Side-chain requirements of a minibinder against a Bacillales glutathione S-transferase-related protein

A phenylalanine, set in a loop just after a proline, is the most distinctive residue of the site considered here. The target is a glutathione S-transferase-related transmembrane protein from Bacillales, of which the sequence shown may be one domain, and the binder is a helical minibinder of 69 residues. All structures and binding effects described below are computed, and however plausible they seem, none has been measured.

Target sequence: MGNNLNQSFEITRVFNSPRELVFKAWTELEHFAKWWGPKGSTLEVVKMDAQSGGTLLGFQTSPDGNLVMWRKFEYQEVVDPEKVTYIQSFSDEQGNTIRAPFSTSWPLEILNIITFEDSKGKTVLKLKGYPMNASAEEQESYNGMAPKLQQDLEETFDKLADYLVFLS

Starting binder sequence: MSAEEVVRRAAENALEVALERGGDEDELVEYFRYALAFFEPSDEVEEYMRREGPEVIEYLREELRRRRR

Predicted starting complex, target first:
């Protein structure tokens, strides 16, 4: 049964940078790897092709350096400089989709839609997250994580803001 | 959430993962470490694990054995 009760997660952040620069930070490997992830984590990007049908494969390392967690993005729609859409999942080292190693109920795949709107030379970034084909349990797990997702993304966007200052 | 609560939740998640995916006791401990590292890491959780970690891990191993019997 399709679940018509899916809820999206949503966060908005204003960056003091032109959207063309913010968009580049999201779509170019040498930039994306520098800022993506909550405070204390690192991201190593093995490959990145941020265009429709392209893929990102990389891994996050835990703050203590002892564990690695592989991530995959499957880019759906990439419209320079206004929109990036991808399906994110955990993966093995070869890019095969796997479930989260820490939860039976975390959704297998999450659609992220990011839009970049120009506002008088600044960027209004909106990110929405939708669990895909999620069971009721998986949807509830995702919804229950909203405060954690908010915190993680605020930390991530703080790193992006600092990185954008560095680039300007 | 207290460090004890974070650790208890991580332990419960790890046990559920191991039971669902058929992992052995070593894989159970690995799932637990992933849950701790990526859910709510903090100095308080790390300190709690330094004190109580061995007992939590022994509990997890015993609970996995019990549920498979």
């Amino acid at each position: 049964m399709g679940n018509n009760l899916n809820q999206s997660f949503e966060i908005t952040r204003v960056f003091n940078s032109p959207r063309e620069l913010v968009f580049k930070a999201w779509t170019e490997l040498e930039h994306f790897a520098k800022w993506w992830g909550p405070k204390g984590s690192t991201l190593e990007v093995v490959k990145m092709d941020a265009q429709s049908g392209g893929t990102l494969l990389g891994f996050q390392t835990s703050p203590d350096g002892n564990l690695v967690m592989w991530r995959k993005f499957e880019y759906q729609e990439v419209v320079d400089p206004e929109k990036v859409t991808y399906i994110q999942s955990f993966s093995d080292e070869q890019g095969n989709t796997i479930r989260a190693p820490f939860s039976t109920s975390w959704p297998l795949e999450i659609l992220n839609i990011i839009t970049f709107e120009d506002s008088k030379g600044k960027t209004v970034l909106k990110l929405k997250g939708y669990p895909m084909n999620a069971s009721a349990e998986e949807q509830e797990s995702y919804n229950g994580m909203a405060p954690k997702l908010q915190q993680d993304l605020e930390e991530t966007f703080d790193k992006l803001a600092d990185y954008l200052v560095f680039l300007s | 959430m207290s460090a004890e609560e974070v650790v208890r939740r991580a332990a419960e998640n790890a046990l559920e993962v191991a039971l669902e995916r058929g992992g052995d006791e070593d894989e159970l401990v690995e799932y637990f470490r992933y849950a701790l590292a990526f859910f709510e890491p903090s100095d308080e959780v790390e300190e709690y694990m330094r004190r109580e970690g061995p007992e939590v891990i022994e509990y997890l191993r015993e609970e996995l054995r019990r549920r498979r019997r």

The phenylalanine is target F102, in a loop that runs from R99 to W106. The site also takes in two stretches of mixed strand and loop, Q60 to P63 and L67 to M69, and the helical residues M145 and K148. The binder presents V17, E20 and R21 from its first helix and Y34, F38 and F39 from its second. Each design is made from, and compared with, the best design so far, called the parent.

The first design carries R21F, in the first helix, and its predicted binding is weaker. In the parent, R21 donates hydrogen bonds to the backbone of target A100 and S103. A phenyl ring has no donor to offer, and the mutant cannot be placed on the target with confidence. Loss of these bonds is a likely cause, although without a reliable structure the fate of the ring is unknown.

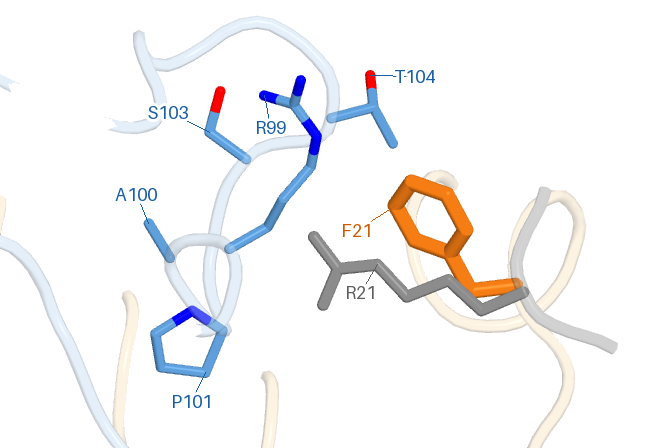
Close-up of R21F near target A100, P101 and S103, with the old side chain in gray, the new one in orange and target residues in blue. Only one of the repeated predictions is pictured each time, with dashes for its possible hydrogen bonds; only those that persist from model to model count as bonds in the text.

Combining V17H in the first helix with Y34W in the second gives weaker predicted binding. The parent's V17 lies against target S103 and T104, while its Y34 rests on L67 and P101 and hydrogen bonds to the backbone of V68. Histidine is larger and more polar than valine, and tryptophan replaces the tyrosine hydroxyl with a bulkier ring system. The modelled complex is again uncertain, and either mutation or both could be responsible.

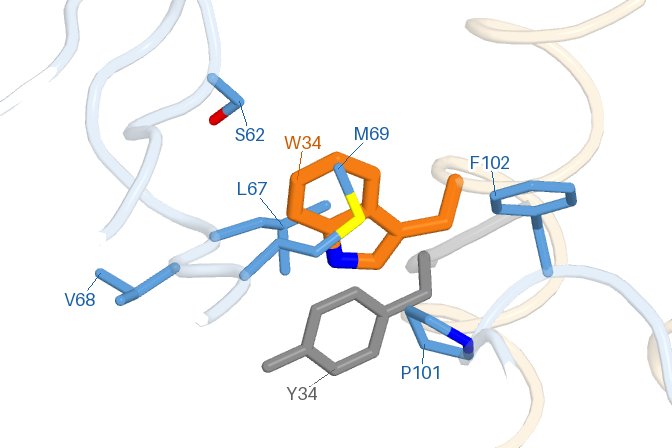
The Y34W mutation, shown with target L67, V68, M69, P101 and F102.

With Y31A, in the second helix, predicted binding is stronger. The tyrosine only grazes target P101, and the alanine has similarly faint contact with P101 and F102, so the contacts do little to explain the gain. Alanine favors helix formation, and removing a large, little-used ring may let the helix settle more easily beside the loop. Y31A is carried forward.

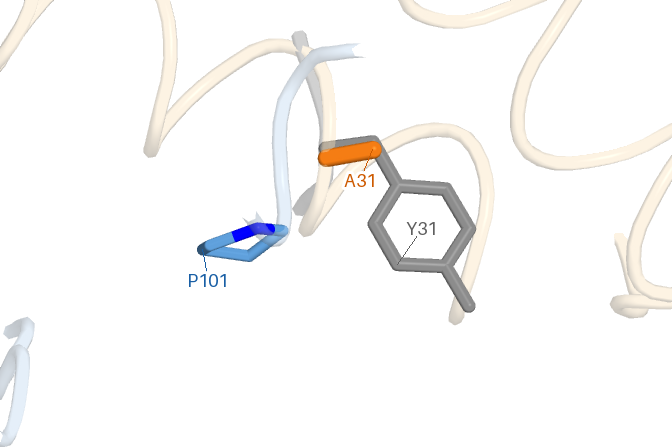
The Y31A mutation beside target P101.

The next design introduces E20P and is predicted to bind more weakly. Binder E20 lies against target T104 from within the first helix. Proline lacks the amide hydrogen needed for helical hydrogen bonding and may distort the segment that also carries V17 and R21. No dependable binding geometry emerges, and the result says little about the value of glutamate itself.

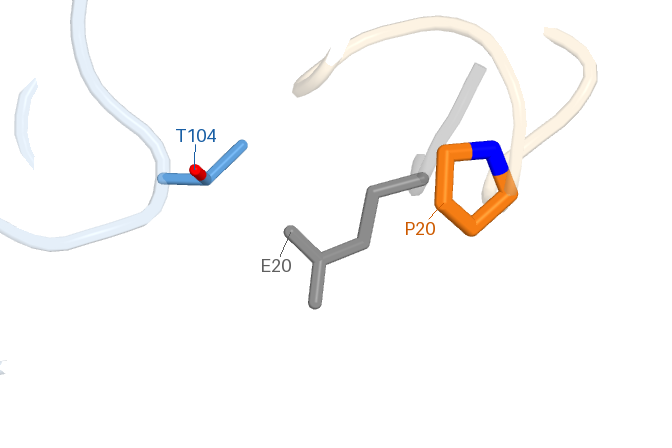
The E20P variant laid onto the parent's pose, with target T104.

A37W, in the second helix, makes predicted binding much stronger. The alanine only brushes target S62, P63 and L67, whereas the tryptophan makes firm contact with these residues and extends to Q60, T61 and M69. Its broad indole ring appears to cover a surface that a methyl group leaves vacant. The neighboring binder residue F38 also changes partners, giving up target M69 and gaining F102, W106 and M145, so part of the benefit may come from seating that ring among other hydrophobic side chains. This design becomes the parent.

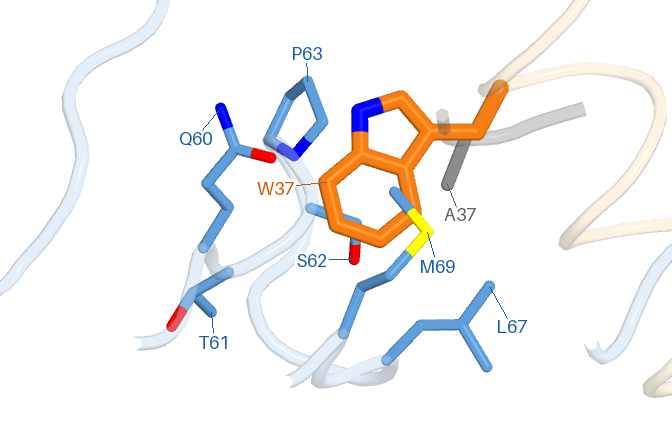
The A37W mutation with target Q60, T61, S62, P63, L67 and M69.

Introducing R21L into this parent leaves predicted binding weaker. Leucine suits a helix, but it cannot form the arginine's hydrogen bonds to the backbone of target A100 and S103, and it finds no lasting contact of its own. Binder N13 gains a hydrogen bond to the backbone of target F102, which apparently does not compensate.

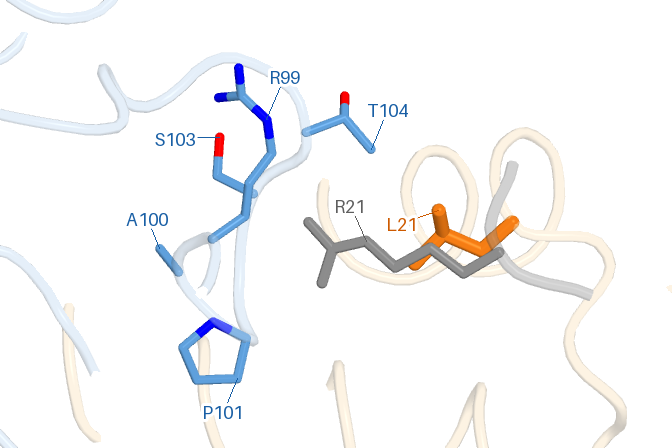
The R21L mutation beside the target loop from R99 to T104.

The following design pairs V17I with E40D, and the prediction is for stronger binding. I17 touches the same target residues that V17 does in the parent, F102, S103 and T104, with an extra methylene group that may improve the fit. Position 40 lies in a binder loop and makes no persistent target contact as either acid. Elsewhere, binder N13 forms a hydrogen bond to the backbone of target F102, binder A35 meets the same residue, and binder W37 reaches target V68. The isoleucine is nearer to the interface, but the two effects cannot be separated. Both mutations are retained.

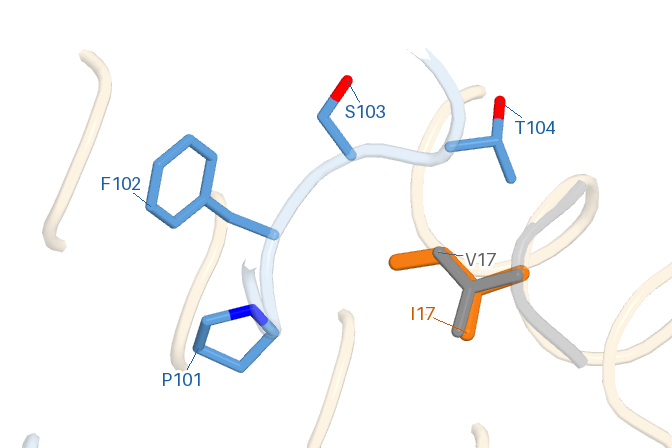
The V17I mutation with target P101, F102, S103 and T104.

For W37Y, predicted binding is much weaker. Tyrosine preserves contact with target S62, P63, L67 and M69 but no longer reaches Q60, T61 or V68, and binder A35 loses its contact with target F102. Aromatic character alone therefore seems insufficient at position 37, where the fused rings of tryptophan span more of the surface.

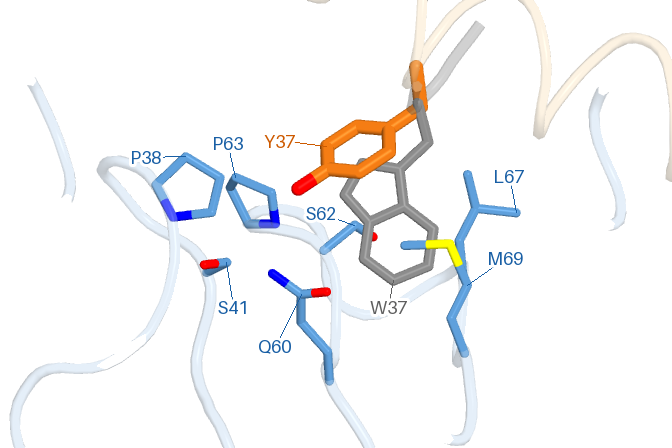
The W37Y mutation with target residues including Q60, S62, P63, L67 and M69.

R21Y and F38N, made together, yield much weaker predicted binding. Y21 leans on target T104 in place of the arginine's hydrogen bonds to A100 and S103. N38 keeps the contact with target F102 and the hydrogen bond from its own backbone to K148, but the small polar amide loses W106 and M145. Binder Y34 and A35 also part from target F102, and binder F39 from M145. Each mutation removes interactions that plausibly matter, so the loss cannot be assigned to one alone.

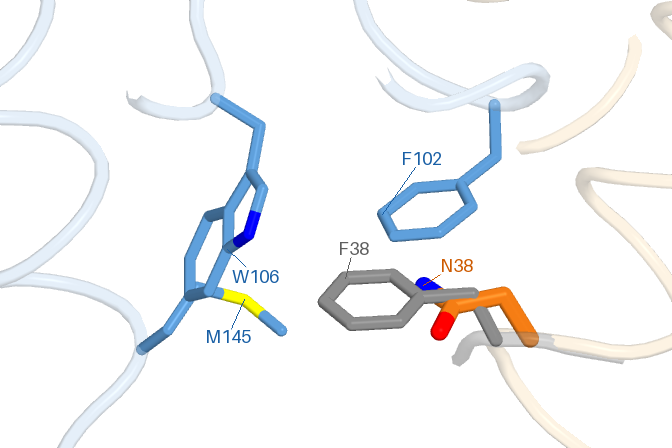
The F38N mutation with target F102, W106 and M145.

R21L is then made in the parent that carries I17 and D40, and predicted binding is again weaker. The hydrogen bonds to target A100 and S103 disappear, and the leucine remains unengaged. The newer mutations do not appear to make the arginine dispensable.

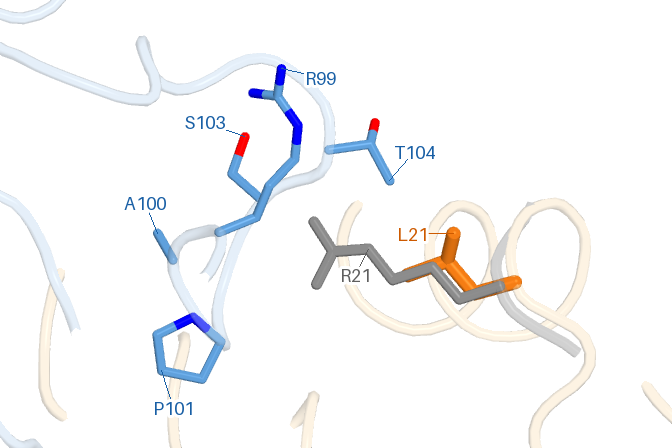
The R21L mutation in the I17 background, with target A100, P101 and S103.

A design with A31G is also predicted to bind more weakly. Glycine and alanine both make only glancing contact with target P101, but further along the helix binder Y34 loses target F102 and binder F38 loses W106. The flexibility of glycine may loosen the helix that holds these rings in place. Since alanine is preferred to both tyrosine and glycine, position 31 seems to call for a small residue that supports the helix.

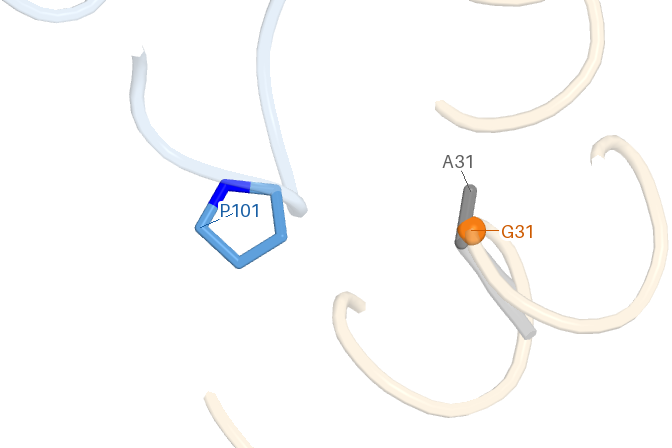
The A31G mutation beside target P101.

Under F38L, predicted binding becomes much weaker. The parent's phenylalanine touches target F102, W106 and M145, and its backbone hydrogen bonds to K148. Leucine retains only F102. The neighboring contacts of binder A35 with target F102, binder W37 with V68 and binder F39 with M145 are lost as well. This single mutation shows that position 38 matters in its own right, and suggests that a hydrophobic side chain needs the reach and flat face of a ring to fill this space.

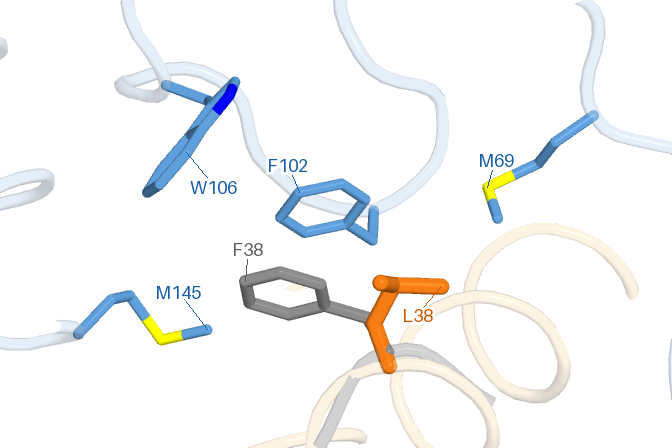
The F38L mutation with target M69, F102, W106 and M145.

The adjacent mutation, F39L, gives stronger predicted binding. F39 rests against target M145, whereas L39 only skims M145 and K148. The design thus improves with less direct contact, which the contacts alone do not explain. One possibility is that a smaller side chain at the end of the second helix allows its neighbors to sit more comfortably. L39 passes into the new parent.

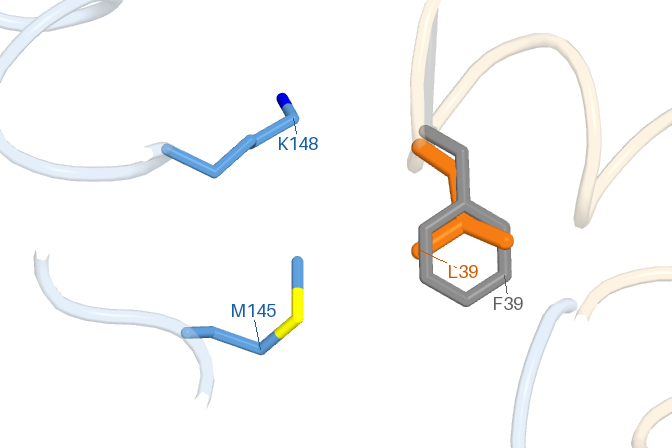
The F39L mutation with target M145 and K148.

Y34E results in much weaker predicted binding. In the parent, Y34 bridges two parts of the target, touching L67, V68 and M69 on one side and P101 and F102 on the other, and it hydrogen bonds to the backbone of V68. Glutamate keeps only the contact with P101. It probably suffers both from lacking the ring and from bringing a negative charge into largely nonpolar surroundings.

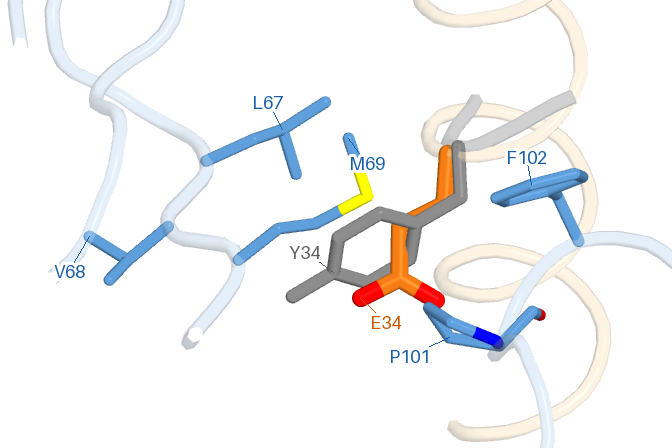
The Y34E mutation with target L67, V68, M69, P101 and F102.

When L39W is introduced, predicted binding is weaker. Tryptophan makes fuller contact with target M145 and K148 than leucine does, but binder N13, Y34 and A35 all lose their interactions with target F102. Bulk at position 39 may therefore shift the binder away from the loop, an interpretation consistent with the advantage of leucine over phenylalanine. A gain in contact at one position can come at a greater cost elsewhere.

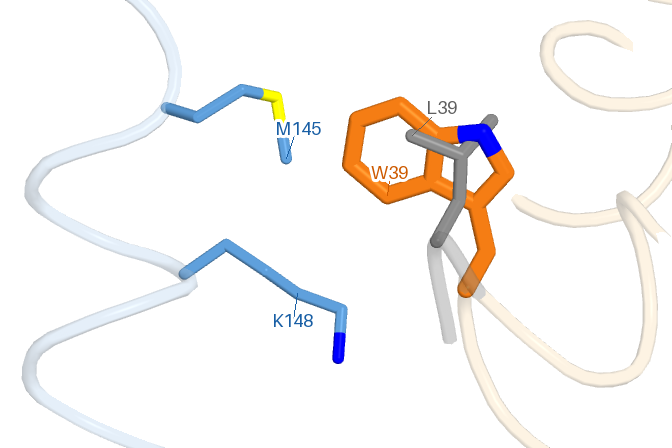
The L39W mutation with target M145 and K148.

The mutation W37A restores the starting residue, and predicted binding is much weaker. Of the surface formed by target Q60, T61, S62, P63, L67 and M69, alanine keeps only a faint contact with L67. The large effect of tryptophan thus persists alongside the later mutations, and both smaller residues tried here fall well short of it.

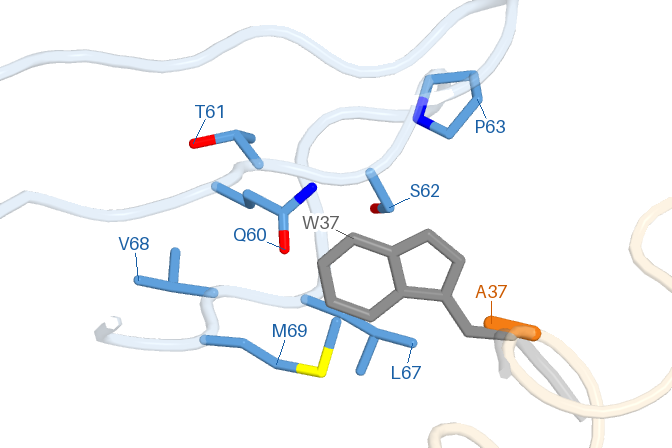
The W37A mutation with target Q60 to P63 and L67 to M69.

In the parent carrying L39, R21L leads to much weaker predicted binding. As before, leucine gives up the hydrogen bonds to the backbone of target A100 and S103 and gains nothing stable in return. The contacts do not show why the penalty is larger here, but its direction is the same in every background examined.

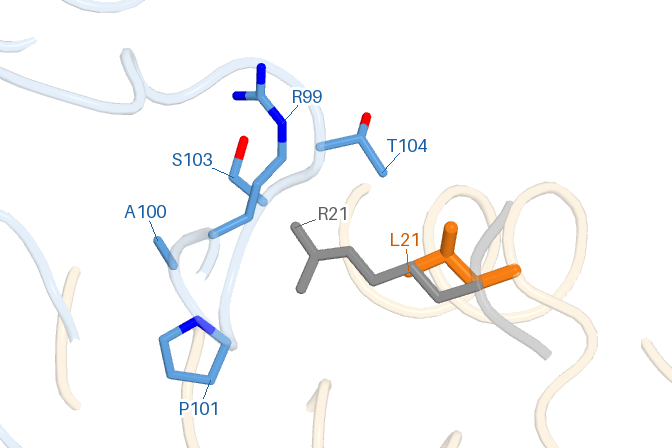
The R21L mutation in the L39 background, with target A100, P101 and S103.

The best design overall is the one produced by F39L, which differs from the start by V17I, Y31A, A37W, F39L and E40D. Its interface is modelled with confidence, and its predicted binding is much stronger than that of the starting binder.

Final binder sequence: MSAEEVVRRAAENALEIALERGGDEDELVEAFRYALWFLDPSDEVEEYMRREGPEVIEYLREELRRRRR

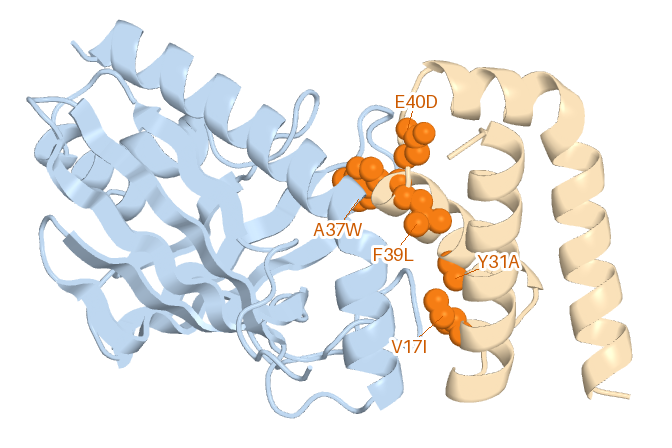
The whole final complex, with the target in pale blue, the binder in pale orange and the side chains that differ from the start as orange spheres.

Taken together, the predictions favor a binder that presents three aromatic side chains from its second helix and hydrogen bond donors from its first. Tyrosine at position 34 links the target's L67 to M69 segment with P101 and F102 and bonds to the backbone of V68. Tryptophan at 37 covers Q60 to P63, L67 and M69, and phenylalanine at 38 fits among F102, W106 and M145. Along the target loop, arginine at 21 bonds to the backbone of A100 and S103, supported by binder N13 and I17, although N13 is never varied and isoleucine is tested only together with D40.

At the margins the predictions prefer modest side chains, alanine at 31 and leucine at 39. They argue against smaller or polar replacements for the three central rings, hydrophobic replacements for R21, large aromatic residues at 31 and 39, and proline or glycine at the helical positions where they were tried.